The surface covered by this nanobody lay on a cupin type-2 domain-containing protein from Novosphingobium endophyticum. It ran from a loop near the N-terminus, across a strand with exposed charged and hydrophobic side chains, to a short helix and the loops beyond it.

Target sequence: MPRSDALDFPRGGIQARYIELPKDELLAVYLQQGIPGHDAQGFHRTGTLDLVLLLEGRLRLLLDEGEVVLEPGDVVVQRDTNHAWRAGDDPARCFVVVSRPEDLP

Starting nanobody: EVQLVESGGGLVQAGGSLGLSCSASGLISGFFVMGWYRQAPGKQREFVARIYSFGFAEYADTVKGRFTISRDNAKNTVYLQMNSLKPEDTAVYYCSSELNYAFRYWGQGTLVTVSS

Backbone model:
């Protein structure tokens, strides 16, 4: 099963887009149904270098070792880590810049 | 479960028009992003257009000016109006939606054939 045939730009390319992450209560429902590419706790990898700007809401980035809390205006650079997002009580809206560096798998 | 059902595909002559639609269900919060991708024989699936729940639309360069994406949030339905069709637009068109930009739910696809 391809991990991320959902990436719609070529290797070496870059994409900018909006995403909205569901609040935790809904995320739990969706994870029980199965989300492609995600484990039961929502951990996944994308094969990309991501710049994630939180626009609205509050967001926890869970990593294999620890977590980072984001407030609106915060930016995190995600380097193809195994990670999960938690928006808490309200959905979180982000702007993301996604790249597929030549040297990532 | 998330389900996406495409309709509207068919055979059309070059220069003609065709409208596609896709009904989506299975997300309680609705669908923040809905879009269309296509796959021609022997080629990789490629992005065509996407539209956000707030109305902003994005297009692949190859279809700008010819295709228009729209949506009806109340019906969880996305539409693709395809005008000035070319033989190169022949493909299976897939409806998509996503919770995470990297991972998409897919419909079964609808075939569009553009004859010269």
């Amino acid at each position: 099963m391809p991990r991320s045939d959902a990436l719609d730009f070529p290797r070496g390319g870059i994409q900018a887009r909006y995403i909205e992450l569901p609040k935790d209560e809904l995320l739990a429902v969706y994870l029980q149904q199965g989300i492609p590419g995600h484990d039961a706790q929502g951990f996944h990898r994308t094969g990309t270098l991501d710049l994630v700007l939180l626009l609205e809401g509050r967001l926890r980035l869970l990593l294999d070792e620890g977590e980072v809390v984001l407030e609106p205006g915060d930016v995190v650079v995600q380097r193809d880590t195994n990670h999960a997002w938690r928006a808490g009580d309200d959905p979180a809206r982000c702007f993301v810049v996604v790249s597929r560096p030549e040297d990532l798998p | 479960e998330v389900q996406l059902v495409e309709s509207g595909g068919g055979l059309v002559q070059a220069g003609g028009s065709l409208g596609l639609s896709c009904s989506a269900s299975g997300l309680i919060s609705g669908f923040f992003v809905m879009g269309w991708y296509r796959q021609a024989p022997g080629k990789q699936r490629e992005f065509v257009a996407r539209i956000y729940s707030f109305g902003f639309a994005e297009y692949a360069d190859t279809v700008k000016g010819r295709f228009t994406i729209s949506r009806d949030n109340a019906k969880n339905t996305v539409y693709l109006q395809m005008n000035s069709l070319k033989p190169e637009d022949t493909a299976v068109y897939y409806c998509s939606s996503e919770l995470n930009y990297a991972f998409r739910y897919w419909g079964q696809g609808t075939l569009v054939t553009v004859s010269s």

Residues are numbered sequentially along each chain, without an antibody numbering scheme. All structures and outcomes here came from a structural model and are plausible predictions that no experiment has checked. Each round made one or two swaps in the parent, the best binder up to that point, and was compared with it.

## Round 1: position 104

The first swap put lysine in place of Arg104 in CDR3. The arginine hydrogen-bonded to the backbone of target Ala6 and lay near the like charge of target Arg17. The swap could be called neutral for predicted binding, and the parent stayed. Lysine kept both the bond and the charge, so it probably did the same job.

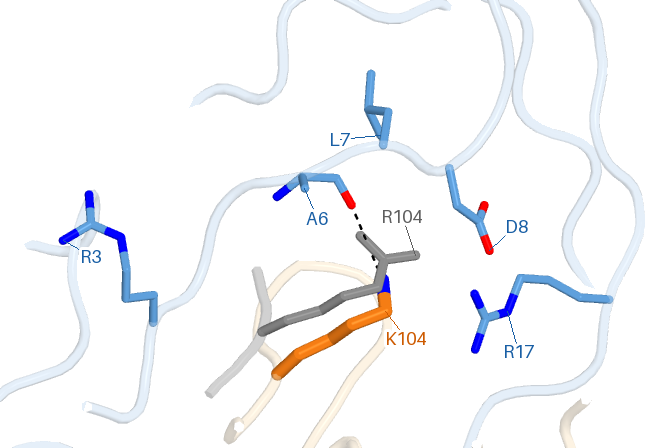
Lysine in place of Arg104 near target Ala6 and Arg17, with the old side chain gray, the new one orange and target residues blue. Throughout, dashed lines are the polar contacts of just the one model drawn; only those that persist from model to model count as bonds in the text.

## Round 2: position 27

The binder was changed by phenylalanine in place of Leu27, a CDR1 residue resting against Tyr30 of the target helix. No net effect on predicted binding followed, and leucine remained. The ring met the same tyrosine, suggesting that either hydrophobic side chain sufficed.

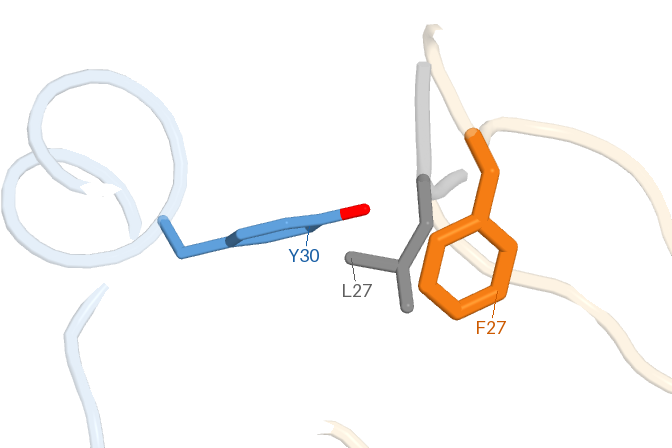
Phenylalanine in place of Leu27, with target Tyr30.

## Round 3: position 99

The next mutant carried glycine in place of Leu99, which packed from CDR3 against target Tyr30 and Ile35. It was classed as affinity-reducing in the model and was dropped. No reliable bound arrangement emerged. Glycine probably left that hydrophobic patch uncovered, and may also have loosened the loop.

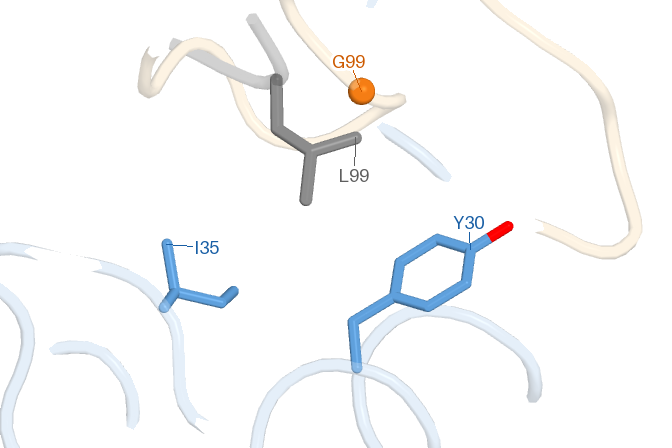
Glycine in place of Leu99, laid onto the parent's pose, with target Tyr30 and Ile35.

## Round 4: positions 32 and 50

This round combined leucine in place of Phe32 with serine in place of Arg50. In CDR1, Phe32 lay against target Tyr18, Ile19, Glu20 and Arg93. In CDR2, Arg50 formed a salt bridge with target Asp8 and packed against target Arg17 despite their like charges.

Predicted affinity turned out far lower, and both swaps were discarded. The model could not place the binder with confidence. Serine cannot form the salt bridge, a plausible cause, but this pair alone could not assign blame.

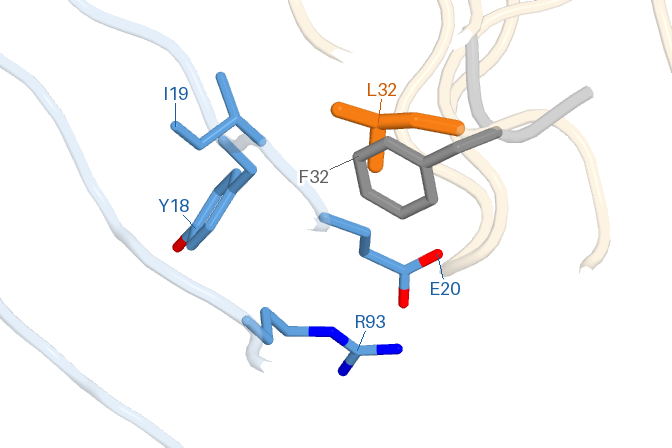
Leucine in place of Phe32, with target Tyr18, Ile19, Glu20 and Arg93.

## Round 5: positions 50 and 105

Tyrosine in place of Arg50, the partner of target Asp8, came with valine in place of Tyr105, a CDR3 residue without a stable target contact. The pair was a heavy loser for predicted binding and was not kept. Again the binder's placement was uncertain. The missing charge at position 50 was the common suspect, though valine might have contributed.

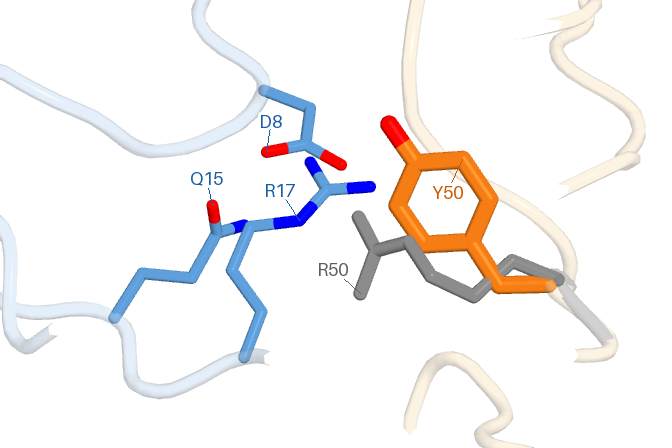
Tyrosine in place of Arg50, laid onto the parent's pose, with target Asp8, Gln15 and Arg17.

## Round 6: positions 102 and 104

CDR3 received arginine in place of Ala102, which had no consistent target contact, and glutamine in place of Arg104, which bonded to the backbone of target Ala6. The computed result for binding was no net change, so the parent stood. Arg102 reached target Thr46, while Gln104 only grazed target Asp5 and Ala6. Either both swaps mattered little or their effects cancelled.

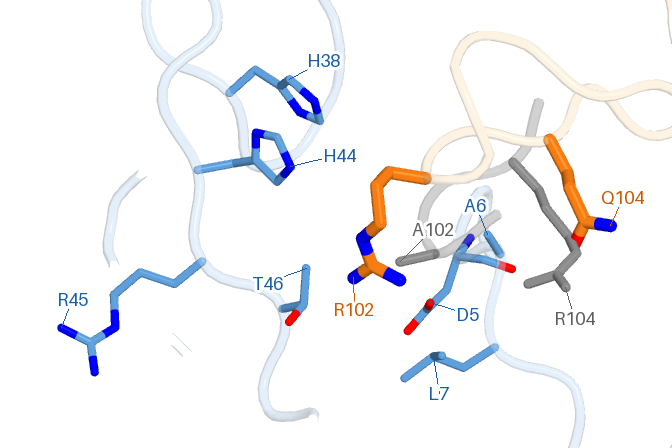
Arginine in place of Ala102 and glutamine in place of Arg104, with target Asp5, Ala6, His44 and Thr46.

## Round 7: position 29

This mutant had tyrosine in place of Ser29, whose hydrogen bond linked CDR1 to target Tyr30. It was predicted to be affinity-enhancing and became the parent.

Tyr29 itself made no lasting target contact, but its surroundings shifted. The backbone of binder Gly26 bonded to target Gln33, and binder Tyr52 and Ser53 engaged target Glu20. Binder Phe32 left target Tyr18, Ile19 and Arg93 and now lay against target Tyr30. The benefit was probably indirect, arising from a reseated CDR1.

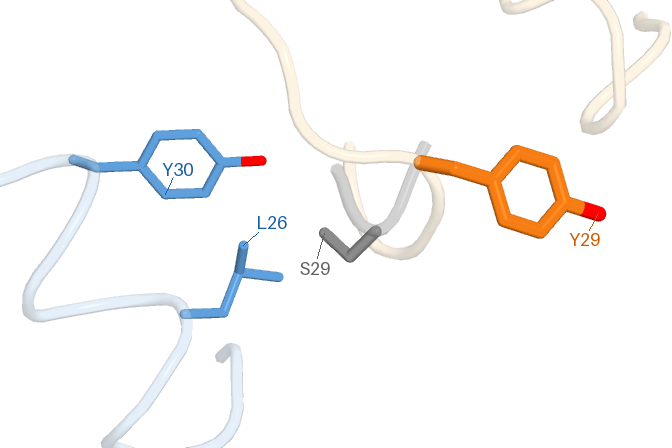
Tyrosine in place of Ser29, with target Leu26 and Tyr30.

## Round 8: positions 28 and 32

Valine in place of Ile28 was paired with glycine in place of Phe32. The isoleucine packed against target Leu26, Val29 and Tyr30, with a backbone hydrogen bond to the last, and Phe32 also touched that tyrosine. Modelled affinity turned out about the same, and neither swap was retained.

Val28 still reached target Leu26, while Gly32 merely brushed target Glu20. New contacts, including binder Val33 against that glutamate, may have offset the losses. The ring at position 32 appeared dispensable in this combination.

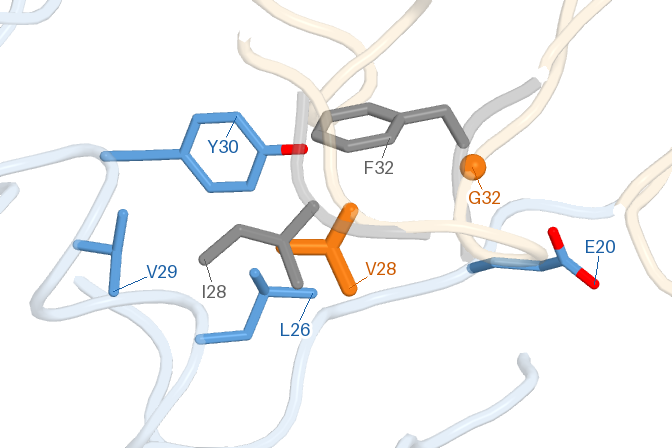
Valine in place of Ile28 and glycine in place of Phe32, with target Glu20, Leu26, Val29 and Tyr30.

## Round 9: position 28

Threonine in place of Ile28 altered the same contact with the target helix. This was a loser for predicted binding, so isoleucine stayed. Thr28 did not hold on to the target, and the bonds from the backbones of binder Gly26 and Ser53 disappeared. Threonine resembles valine in shape but carries a hydroxyl, which probably suited the greasy surface around target Leu26 poorly.

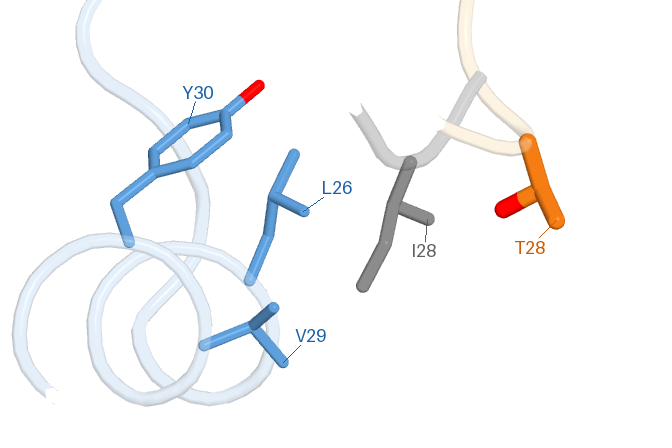
Threonine in place of Ile28, with target Leu26, Val29 and Tyr30.

## Round 10: positions 32 and 53

The binder was changed by tryptophan in place of Phe32, which touched target Tyr30, and tyrosine in place of Ser53, which bonded to target Glu20 through both backbone and side chain. Impaired binding followed in the model, and the pair was rejected. Trp32 still met the target tyrosine, but Tyr53 kept only the backbone bond. The lost hydrogen bond or the added bulk at either site could have been responsible.

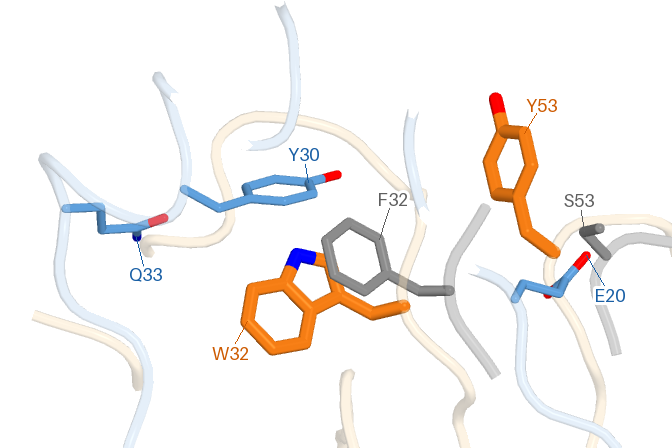
Tryptophan in place of Phe32 and tyrosine in place of Ser53, with target Glu20, Tyr30 and Gln33.

## Round 11: position 105

The mutant carried phenylalanine in place of Tyr105, which in this parent bonded to the backbone of target Gly34 and packed against target Pro36. Its computed classification was affinity-neutral, and tyrosine remained. Phe105 kept neither contact, suggesting that they had contributed little.

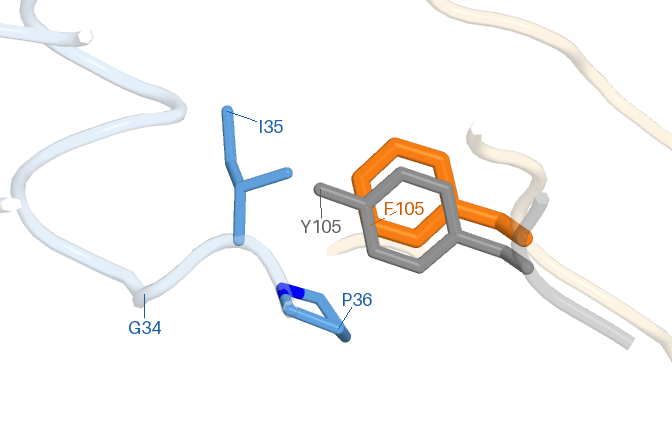
Phenylalanine in place of Tyr105, with target Gly34, Ile35 and Pro36.

## Round 12: position 101

Leucine in place of Tyr101 changed a well-surrounded CDR3 residue. The ring touched target Leu7, Arg17, Ile19, Thr46 and Val98, and the hydroxyl bonded to target Thr48 and Asp50. Predicted affinity turned out higher, and this variant became the parent.

Leu101 retained only the packing against target Ile19 and Val98, while binder Val2 gained contact with target Tyr30. Burying polar groups costs them their bonds to water, so the hydroxyl may have earned little, and a smaller aliphatic side chain may have fitted the pocket more easily.

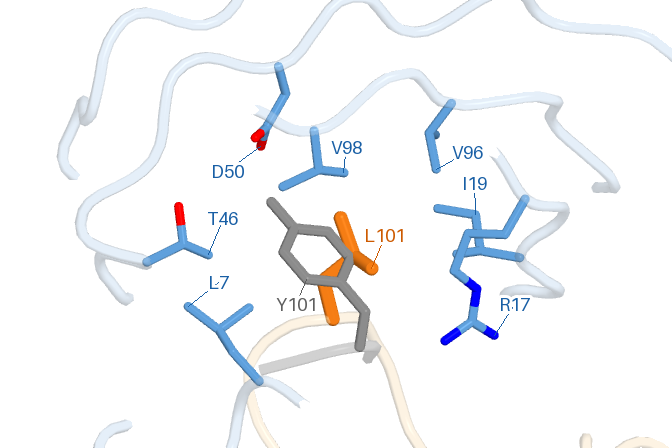
Leucine in place of Tyr101, with target Leu7, Arg17, Ile19, Thr46, Asp50 and Val98.

## Round 13: position 100

Next came tyrosine in place of Asn100, a CDR3 residue hydrogen-bonded to target His38. The swap was a loser for modelled binding and was set aside. Tyr100 kept that bond and added packing against target Ile19, Leu21, Pro22, His44 and Trp85. However, binder Val2 and Tyr105 lost touch with target Tyr30, so fitting the ring may have pushed the binder off the helix.

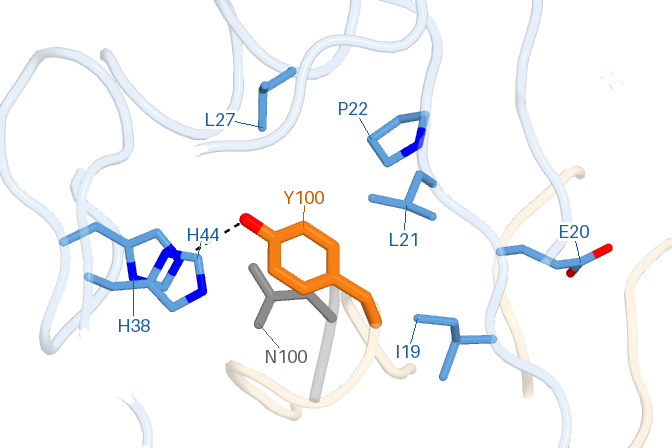
Tyrosine in place of Asn100, with target Ile19, Leu21, Pro22, His38 and His44.

## Round 14: position 101

The binder received arginine in place of Leu101, which sat against target Ile19 and Val98. Predicted binding was impaired, and leucine stayed. Arg101 preserved the packing, bonded to target Thr46 and Thr48, and formed a salt bridge with target Asp50. As with tyrosine, these polar contacts apparently did not repay the cost of burying a large polar side chain.

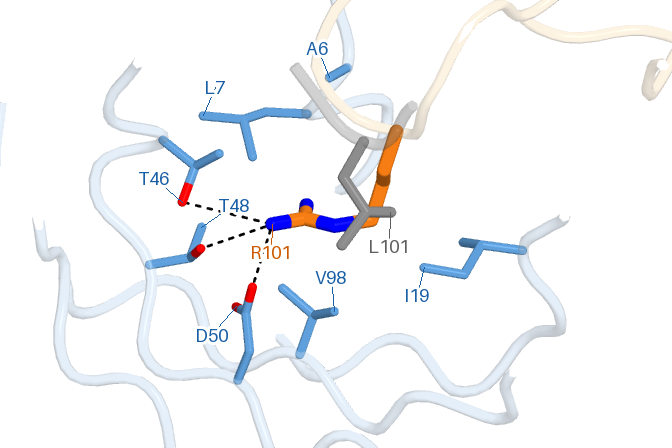
Arginine in place of Leu101, with target Ile19, Thr46, Thr48, Asp50 and Val98.

## Round 15: position 50

This mutant had isoleucine in place of Arg50, the residue paired with target Asp8 and packed against target Arg17. It was classed as strongly affinity-reducing in the model and was discarded.

Ile50 found no stable partner, and binder Tyr37 also lost its hold on target Asp8. New CDR3 contacts with target Ser4 and Leu7 did not compensate. With position 50 altered alone, the result supported the inference that the salt bridge anchored the complex.

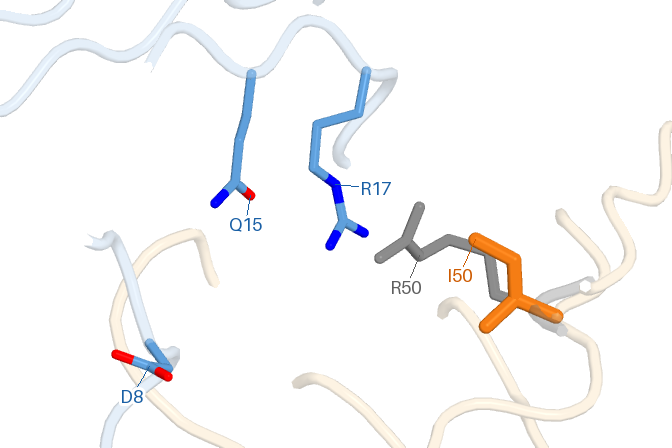
Isoleucine in place of Arg50, with target Asp8, Gln15 and Arg17.

## Round 16: positions 33 and 103

Threonine in place of Val33 accompanied glycine in place of Phe103. The CDR1 valine rested against target Glu20, and the CDR3 phenylalanine against target Ile35 and Pro36. Computed affinity turned out higher, and both swaps passed into the new parent.

Thr33 bonded to target Glu20 through backbone and side chain, while Gly103 scarcely met the target. Binder Val2 and Ser97 gained hydrogen bonds to target Gln33 and Tyr30, respectively. A hydroxyl plausibly suited the carboxylate better than a methyl group did, and glycine may have let CDR3 settle, but their contributions could not be separated.

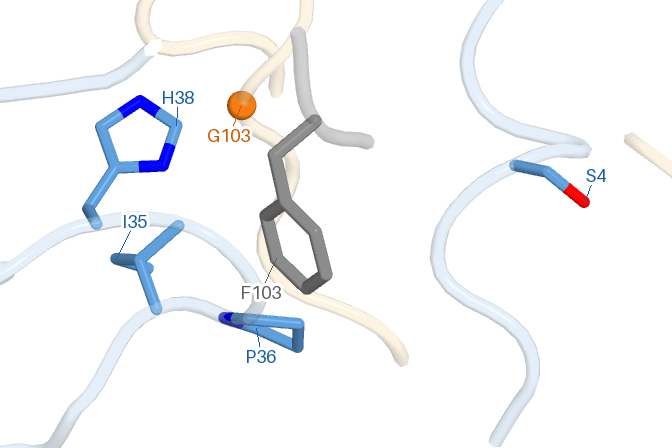
Glycine in place of Phe103, with target Ser4, Ile35, Pro36 and His38.

## Round 17: position 32

Leucine in place of Phe32 was now tried alone, with the ring lying against target Pro22, Leu26 and Tyr30. The swap was a winner for predicted binding and was kept. Leu32 packed against target Glu20, Leu21, Pro22 and Pro91, where its branched shape may have fitted better than a ring. Its poor showing in round 4 probably reflected the accompanying loss of Arg50, although the parent had also changed since then.

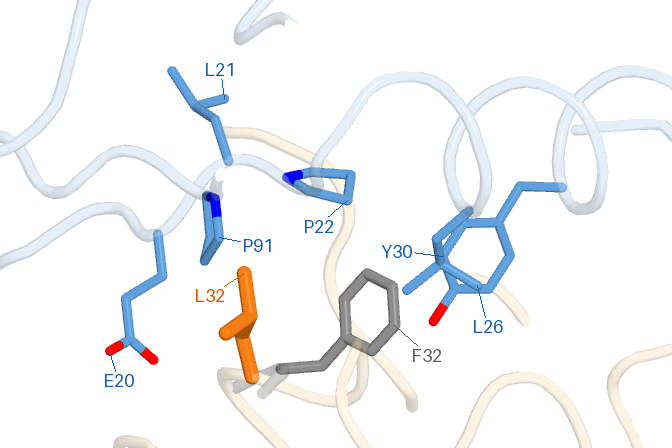
Leucine in place of Phe32, with target Glu20, Leu21, Pro22, Leu26, Tyr30 and Pro91.

## The resulting design

The best design carried Tyr29, Leu32, Thr33, Leu101 and Gly103. It was predicted to bind far better than the starting nanobody, with a confidently modelled interface.

Final nanobody: EVQLVESGGGLVQAGGSLGLSCSASGLIYGFLTMGWYRQAPGKQREFVARIYSFGFAEYADTVKGRFTISRDNAKNTVYLQMNSLKPEDTAVYYCSSELNLAGRYWGQGTLVTVSS

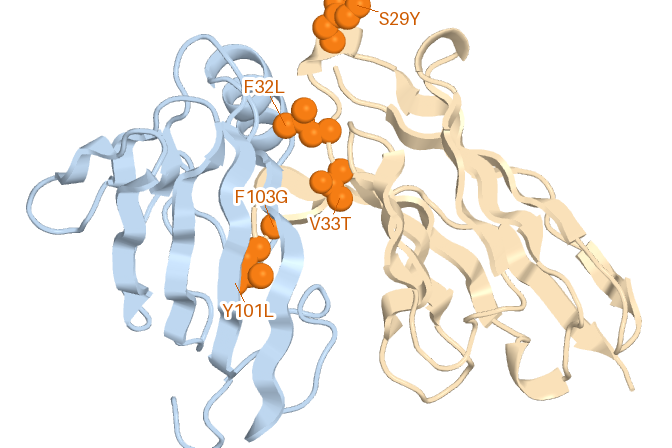
The whole final complex, with the target pale blue, the binder pale orange and the side chains that differ from the start as orange spheres.

## What the target wants

Above all, the predictions favored arginine at binder position 50, facing target Asp8. Every variant without it fared far worse. Binder Glu98 paired with target Arg17, and binder Tyr52, Phe54 and Phe56 covered target Tyr18, though these positions went untested.

Elsewhere the model favored moderately sized hydrophobic side chains: leucine at binder position 99 against target Tyr30 and Ile35, at 101 against target Ile19 and Val98, and at 32 beside target Pro22. Small hydroxyl side chains at binder positions 33 and 53 appeared to suit target Glu20, with the first gain seen only alongside Gly103. Tyrosine at 29 seemed to help indirectly, while positions 27, 104 and 105 tolerated conservative swaps.

The predictions argued against glycine at binder position 99, threonine at 28, tyrosine at 100, large polar side chains at 101, and enlarging 32 and 53 together. On this surface, side chains that made extra contacts often did worse in the model than smaller ones that appeared to fit more easily.